The target is 2-iminobutanoate/2-iminopropanoate deaminase, an enzyme that hydrolyses reactive imine intermediates of amino acid metabolism. Its site for this 63-residue minibinder comprises a short helical stretch near the N-terminus and the surrounding surface, much of it loops.

Target sequence: MSRENISSGSTWEPIIGYSRAVKVGNQVFVSGTTGTGTDGRLVGPNDPEAQTLQALDNLEQALKRAGAELTHVVRTRIFVTQIDQWEKVARAHGKYFGEIRPATTLVEVKRLIDPEMLVEIEADAIILPA

Starting binder sequence: QPFHSYGPFGKLERALRDLYEELKAKDGKDMDKLVRAFMKKHKIDSPIIFERMKAVLRKLLAQ

Co-folded model of the target and the binder:
Amino acid sequence: MSRENISSGSTWEPIIGYSRAVKVGNQVFVSGTTGTGTDGRLVGPNDPEAQTLQALDNLEQALKRAGAELTHVVRTRIFVTQIDQWEKVARAHGKYFGEIRPATTLVEVKRLIDPEMLVEIEADAIILPA
Amino acid sequence: QPFHSYGPFGKLERALRDLYEELKAKDGKDMDKLVRAFMKKHKIDSPIIFERMKAVLRKLLAQ
Repeated sequence: MSRENISSGSTWEPIIGYSRAVKVGNQVFVSGTTGTGTDGRLVGPNDPEAQTLQALDNLEQALKRAGAELTHVVRTRIFVTQIDQWEKVARAHGKYFGEIRPATTLVEVKRLIDPEMLVEIEADAIILPA
Repeated sequence: QPFHSYGPFGKLERALRDLYEELKAKDGKDMDKLVRAFMKKHKIDSPIIFERMKAVLRKLLAQ
């Protein structure tokens, strides 16, 4: 069984010792992903639905780097700072996972690393033979 | 690609890019001072992170 640390190129990866994802055999563990665009700017200020959609796009790209796809996702964990907005977050999650239906947690946390970040999502995937 | 925006740090990615550009303009001079100031501004107080930040920044400056 082999292990591969998948990088997105973030300079924080070697500084604090994390990977975009870790692949072990057919299992992929995707690190917490936020609504940060490719230019480093957060999308949708005060818009948890927009941030969730962007986070899921970023999550999908991380999966692809590991040789996986959304259909392989078996677990999502969704961390929000404003639980009363849960329906907006869940609706965006459902656009990507409505057919896949991973095992999912949605909970409130006190803060994310950037106060403008409203949503962070991690995922686990299992790649199955074609 | 250094300073990639897909990371979980958002604004901190851009902040680190800005530190790199400042160091690049100074030809790498005052690295310890600038890295410590960055760490203080962002409430980072770890000798290990200080050394790793300098190592990464030196590597980027050598390119």

The starting binder meets the target with its N-terminal loop and parts of three helices, largely around target Thr11, Trp12 and Ile15. All structures and binding effects described here are computed, not measured. Substitutions are always in the binder, and each mutant is made from, and compared with, the best design so far.

## Positions 4 and 5

His4→Asn + Ser5→Asn leaves predicted affinity about the same and is not kept. The original loop residues only graze the target. Asn4 likewise just reaches target Ser8 and Arg65, and Asn5 target Ser8, Ser10 and Thr36, so marginal contacts replace marginal contacts.

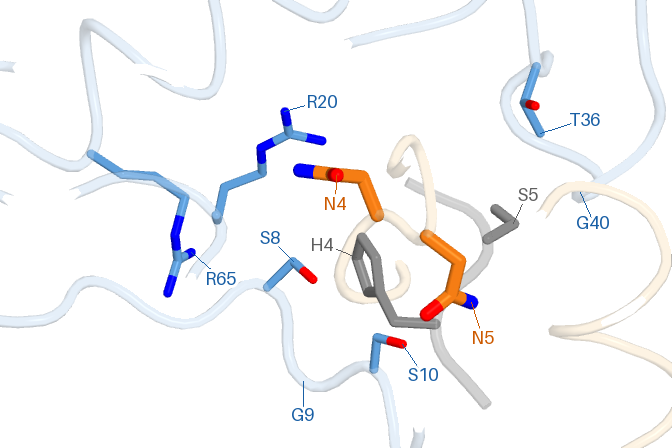
His4→Asn + Ser5→Asn (old side chains gray, new orange) near target Ser8, Ser10, Thr36 and Arg65 (blue). These views use one predicted model apiece and draw its polar contacts as dashes; some don't hold up in repeat predictions, and the text doesn't count them.

## Position 52: phenylalanine

With Arg52→Phe, predicted affinity is lower. Binder Arg52, in helix 3, lies against target Ile15 and hydrogen-bonds to its backbone. Phenylalanine's side chain cannot donate that bond, but its modelled placement is too uncertain to interpret further.

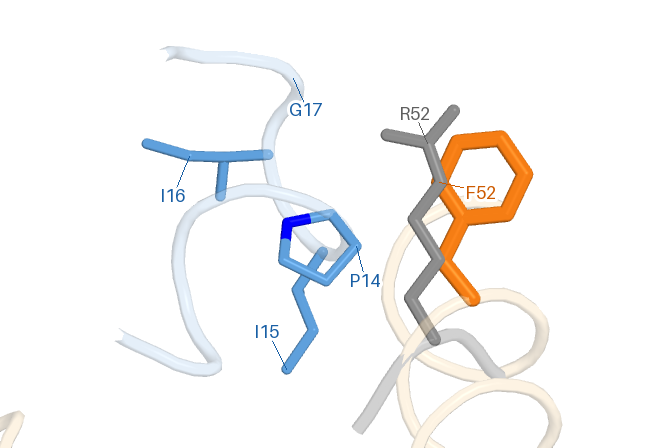
Arg52→Phe near target Pro14, Ile15 and Ile16.

## Positions 8 and 38

Pro8→Trp + Phe38→Met gives similar predicted affinity and is set aside. In the binder's loop, Trp8 adds target Ile16 and Glu120 to proline's contact with Tyr18. In helix 2, Met38 only brushes target Trp12, where phenylalanine packs properly, and binder Leu12 loses target Ile113. Gains and losses may cancel.

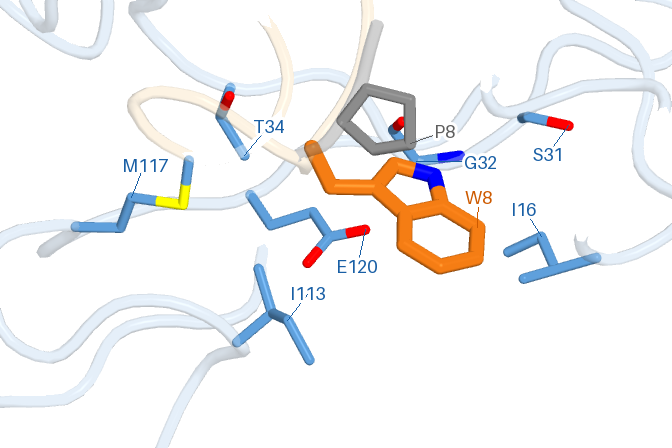
Pro8→Trp among target Ile16, Ile113 and Glu120.

## Position 6: glutamate

Predicted affinity is higher with Tyr6→Glu, which is carried forward. The loop tyrosine only skims target Ser8, Arg20 and Asn58. Glutamate forms a salt bridge with Arg20, rests against Asn58 and makes a backbone-to-backbone hydrogen bond with target Thr34. Binder Pro2 and Lys11 also gain backbone hydrogen bonds, to target Thr11 and Asp114 respectively. Matching the arginine's positive charge probably helps seat the whole loop.

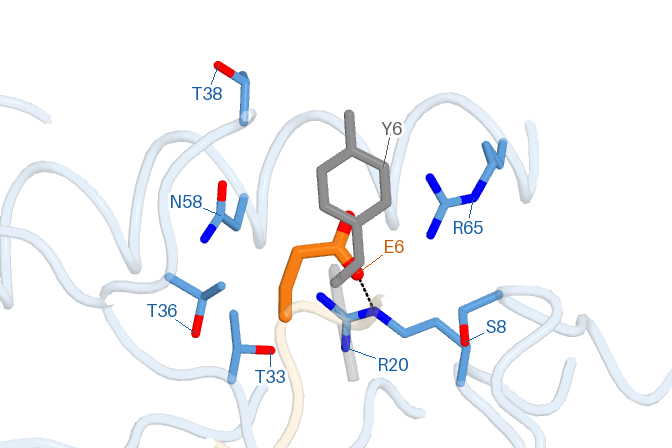
Tyr6→Glu with target Arg20, Asn58 and Arg65.

## Position 13: tyrosine

Glu13→Tyr lowers predicted affinity. Both side chains reach target Trp12 from helix 1, but tyrosine lacks glutamate's hydrogen bond to target Ser10, and binder Leu16 loses contact with target Thr11. The bulky ring seems a poor exchange for a well-placed hydrogen-bond acceptor.

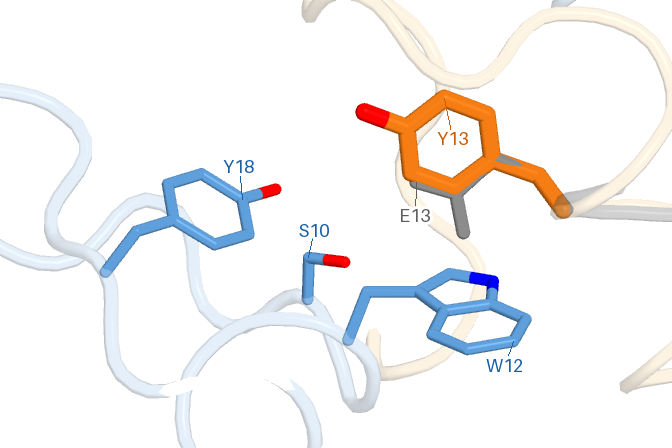
Glu13→Tyr beside target Ser10, Trp12 and Tyr18.

## Position 52: serine

Arg52→Ser has lower predicted affinity. Serine retains both the contact with target Ile15 and the hydrogen bond to its backbone, so the contacts explain little. Binder Val56 loses target Thr11, though other contacts appear; arginine's length or charge may matter beyond the bond itself.

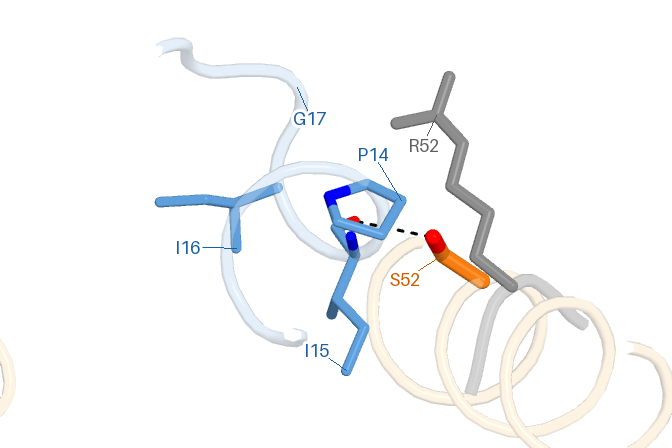
Arg52→Ser next to target Pro14, Ile15 and Gly17.

## Positions 3 and 11

For Phe3→Tyr + Lys11→Ile, predicted affinity is lower. Binder position 3 stays peripheral. In helix 1, Lys11 has a salt bridge with target Glu116 and a backbone hydrogen bond to Asp114, whereas isoleucine simply leans on target Asp114 and Met117. The binder's loop also loses hydrogen bonds at Pro2 and Gly7. Lost polar contacts may explain the drop, but neither substitution is tested alone.

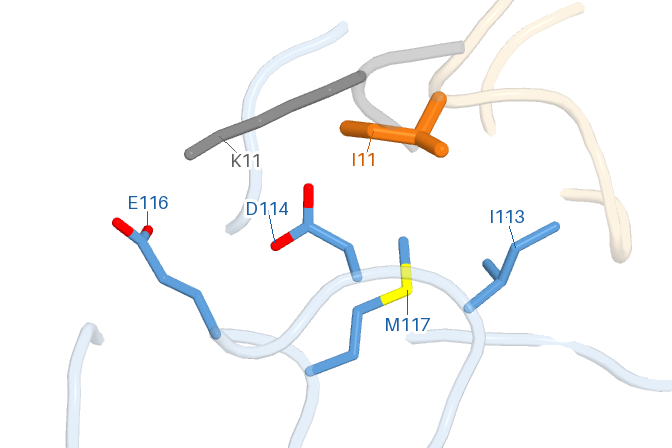
Lys11→Ile with target Asp114, Glu116 and Met117.

## Positions 6 and 60

Glu6→Tyr + Leu60→Ile lowers predicted affinity. Tyrosine makes a backbone hydrogen bond to target Arg20 but gives up the salt bridge and the bonding to target Thr34. Binder position 60, in helix 3, hardly reaches target Thr11 with either side chain, making position 6 the likelier cause.

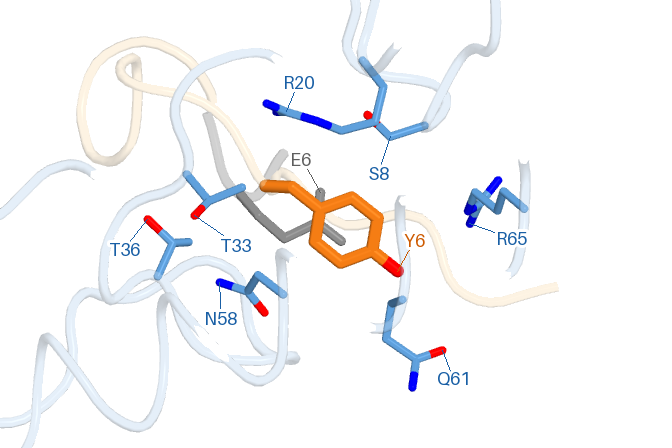
Glu6→Tyr near target Ser8, Arg20 and Asn58.

## Positions 4 and 16

Predicted affinity is essentially unchanged by His4→Asn + Leu16→Ile, and neither is retained. Binder Asn4 settles against target Ser8 and Gly9, while Ile16 in helix 1 covers target Thr11 and Trp12 as leucine does. Elsewhere, new salt bridges may offset lost backbone hydrogen bonds.

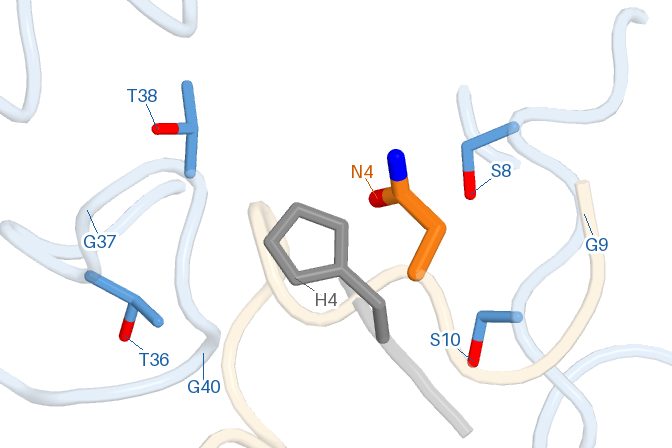
His4→Asn alongside target Ser8, Gly9 and Gly40.

## Position 38: leucine

Phe38→Leu gives lower predicted affinity. The binder's phenylalanine reaches from helix 2 to target Trp12, while leucine holds no consistent contact with the target. It is probably too short to span the gap.

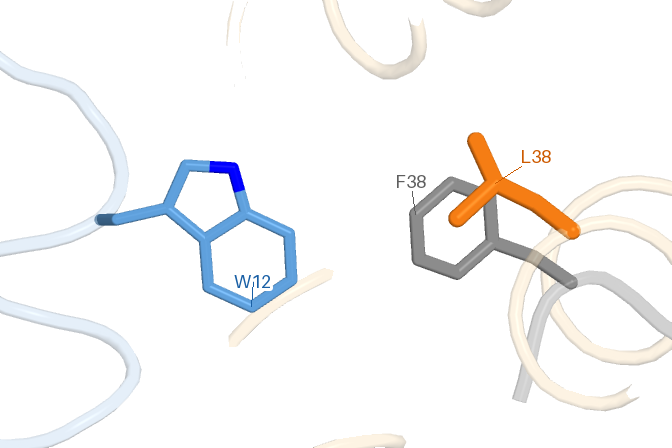
Phe38→Leu opposite target Trp12.

## Position 9: methionine

With Phe9→Met, predicted affinity is higher, and the substitution joins Glu6 in the best design so far. Both loop residues nestle among target Trp12, Ile16, Tyr18 and Ile113. Flexible methionine may fill this hydrophobic pocket while letting the loop settle: binder His4 gains a hydrogen bond to the backbone of target Gly40, and binder Ser5 one to target Ser8. Binder Lys11, however, loses its salt bridge with target Glu116.

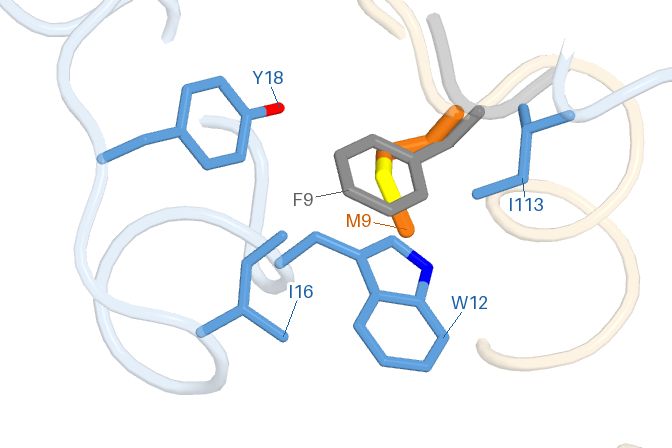
Phe9→Met among target Trp12, Ile16, Tyr18 and Ile113.

## Position 16: phenylalanine

Leu16→Phe leaves predicted affinity about level, so leucine stays. The larger ring keeps target Thr11 and Trp12 and also reaches Ile15, but this extra hydrophobic contact brings no clear benefit.

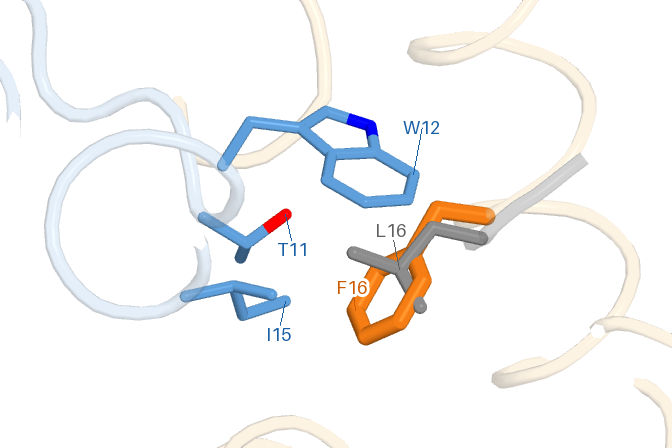
Leu16→Phe with target Thr11, Trp12 and Ile15.

## Position 38: methionine

Predicted affinity is lower for Phe38→Met. Methionine still meets target Trp12, and binder Met53 now does too, so lost contact is not the explanation. Taken with the leucine mutant, this suggests that an aromatic ring suits this side of the tryptophan better.

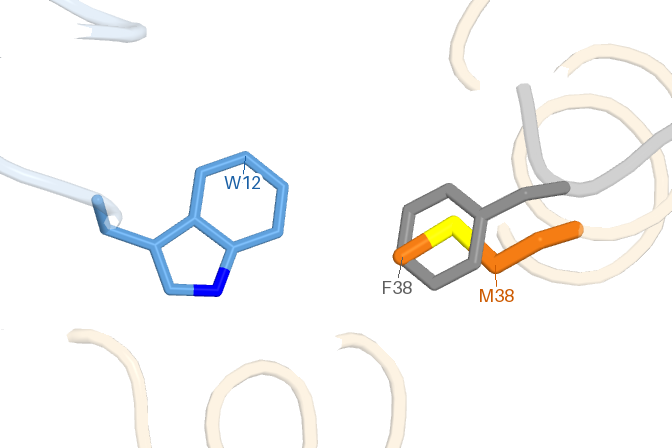
Phe38→Met beside target Trp12.

## Positions 2 and 3

Pro2→Gln + Phe3→Leu lowers predicted affinity. Binder Pro2 hydrogen-bonds through its backbone to target Thr11, whereas glutamine finds no lasting partner. Binder position 3 trades a faint contact with target Thr11 for one with Gly40, and the hydrogen bonds from binder His4 to target Gly40 and binder Ser5 to target Ser8 disappear. Proline's rigidity may organize this segment, though the two effects cannot be separated.

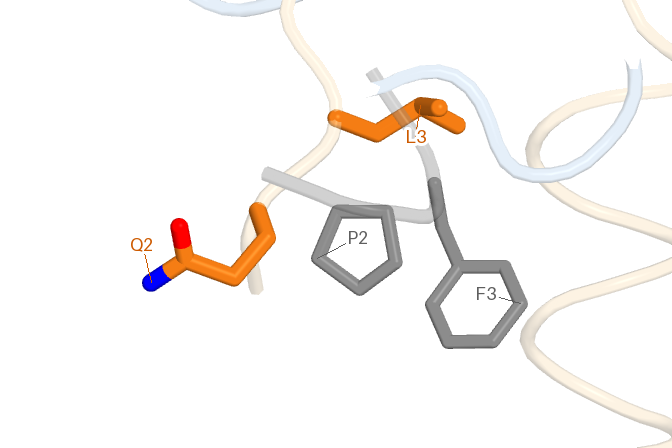
Pro2→Gln + Phe3→Leu, with the old binder overlaid on the new pose and no target residue near enough to draw.

## Positions 11 and 16

Lys11→Asn + Leu16→Phe has higher predicted affinity, and both are carried forward. Binder Asn11 preserves the packing and backbone hydrogen bond with target Asp114 but no longer touches Pro115. Binder Phe16 again adds target Ile15. Since Leu16→Phe alone makes little difference, the gain presumably comes from the shorter, neutral asparagine or from the combination; the contacts do not show why.

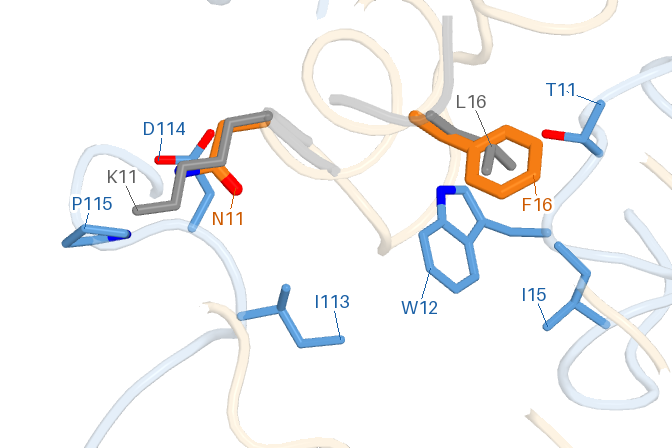
Lys11→Asn + Leu16→Phe with target Trp12, Ile15, Asp114 and Pro115.

## Positions 6 and 9

With Glu6→Asn + Met9→Trp, predicted affinity is far lower. Binder Glu6 by now forms salt bridges with both target Arg20 and Arg65; neutral asparagine loses these and the bonding to target Thr34. Binder Trp9 retains the pocket contacts and adds a hydrogen bond to target Tyr18, but its bulk may displace the loop. Either substitution could contribute.

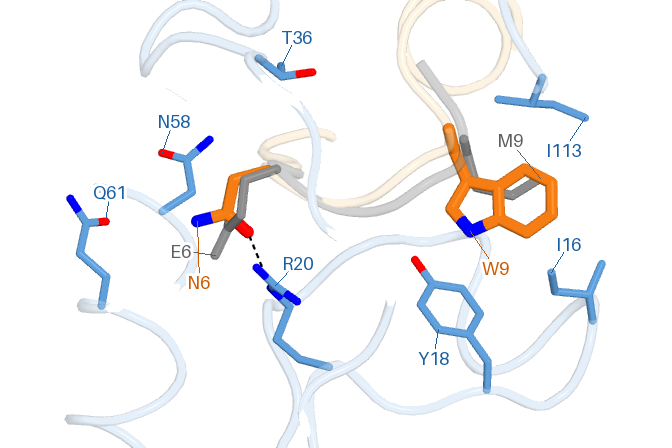
Glu6→Asn + Met9→Trp near target Tyr18, Arg20, Asn58 and Ile113.

## Positions 2 and 6

Pro2→Leu + Glu6→Tyr gives much lower predicted affinity. Binder Leu2 loses proline's hydrogen bonding to target Thr11. Binder Tyr6 keeps a backbone bond with target Thr34 but forms neither arginine salt bridge. Weakening two attachment points of one loop plausibly explains the large drop.

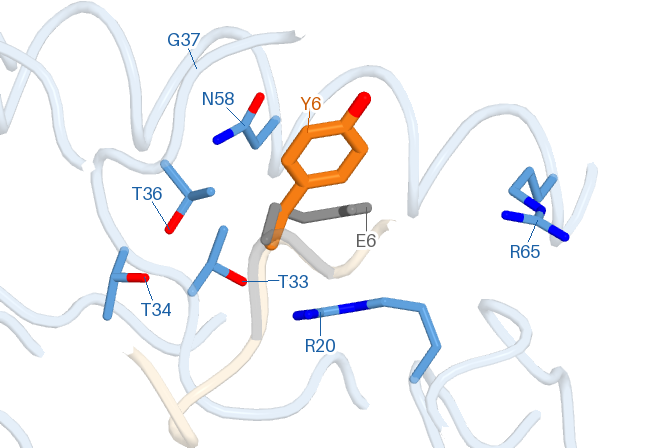
Glu6→Tyr with target Arg20, Thr34 and Arg65.

## Position 52: glutamate

Predicted affinity is far lower with Arg52→Glu. Glutamate still lies against target Ile15 but loses the hydrogen bond to its backbone. Backbone carbonyls at the end of a helix generally favor positive charge, which may be why an acid fares worse here than serine or phenylalanine.

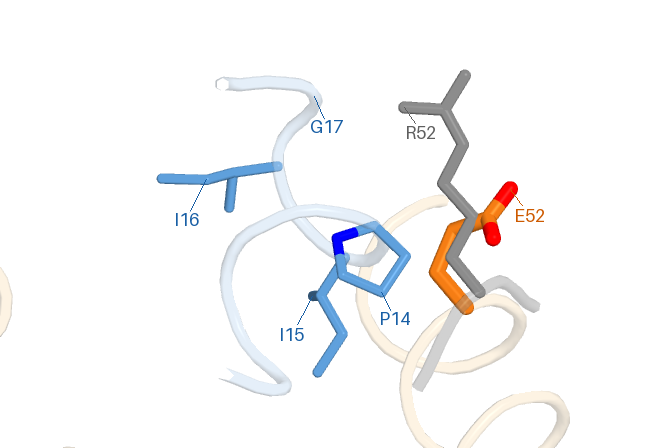
Arg52→Glu near target Ile15, Ile16 and Gly17.

## The final design

The best design overall carries Tyr6→Glu + Phe9→Met + Lys11→Asn + Leu16→Phe. Its predicted affinity is far higher than the starting binder's, and its interface is modelled with confidence.

Final binder sequence: QPFHSEGPMGNLERAFRDLYEELKAKDGKDMDKLVRAFMKKHKIDSPIIFERMKAVLRKLLAQ

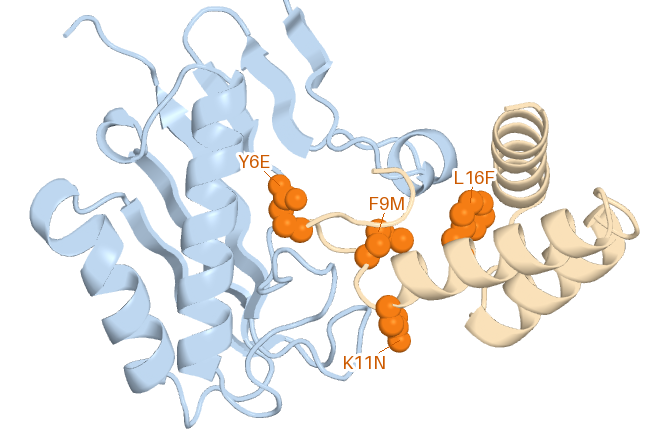
The final complex, with the target pale blue, the binder pale orange and the substituted side chains as orange spheres.

## What this target wants

The predictions favor a binder loop held by charge and fit: glutamate at position 6 for target Arg20 and Arg65, and flexible, hydrophobic methionine at position 9 for the pocket of target Trp12, Ile16, Tyr18 and Ile113. Binder Pro2 also appears worth keeping, although it is only ever replaced alongside another residue.

In the binder's helices, they favor aromatic Phe38 against target Trp12, an acceptor such as Glu13 for target Ser10, and Arg52 at the backbone of target Ile15. Binder position 16 accepts several hydrophobic side chains, with phenylalanine doing well alongside polar Asn11.

The predictions argue against removing the charge at binder position 6, putting tyrosine at 13, exchanging the ring at 38 for leucine or methionine, and replacing Arg52, especially with an acid.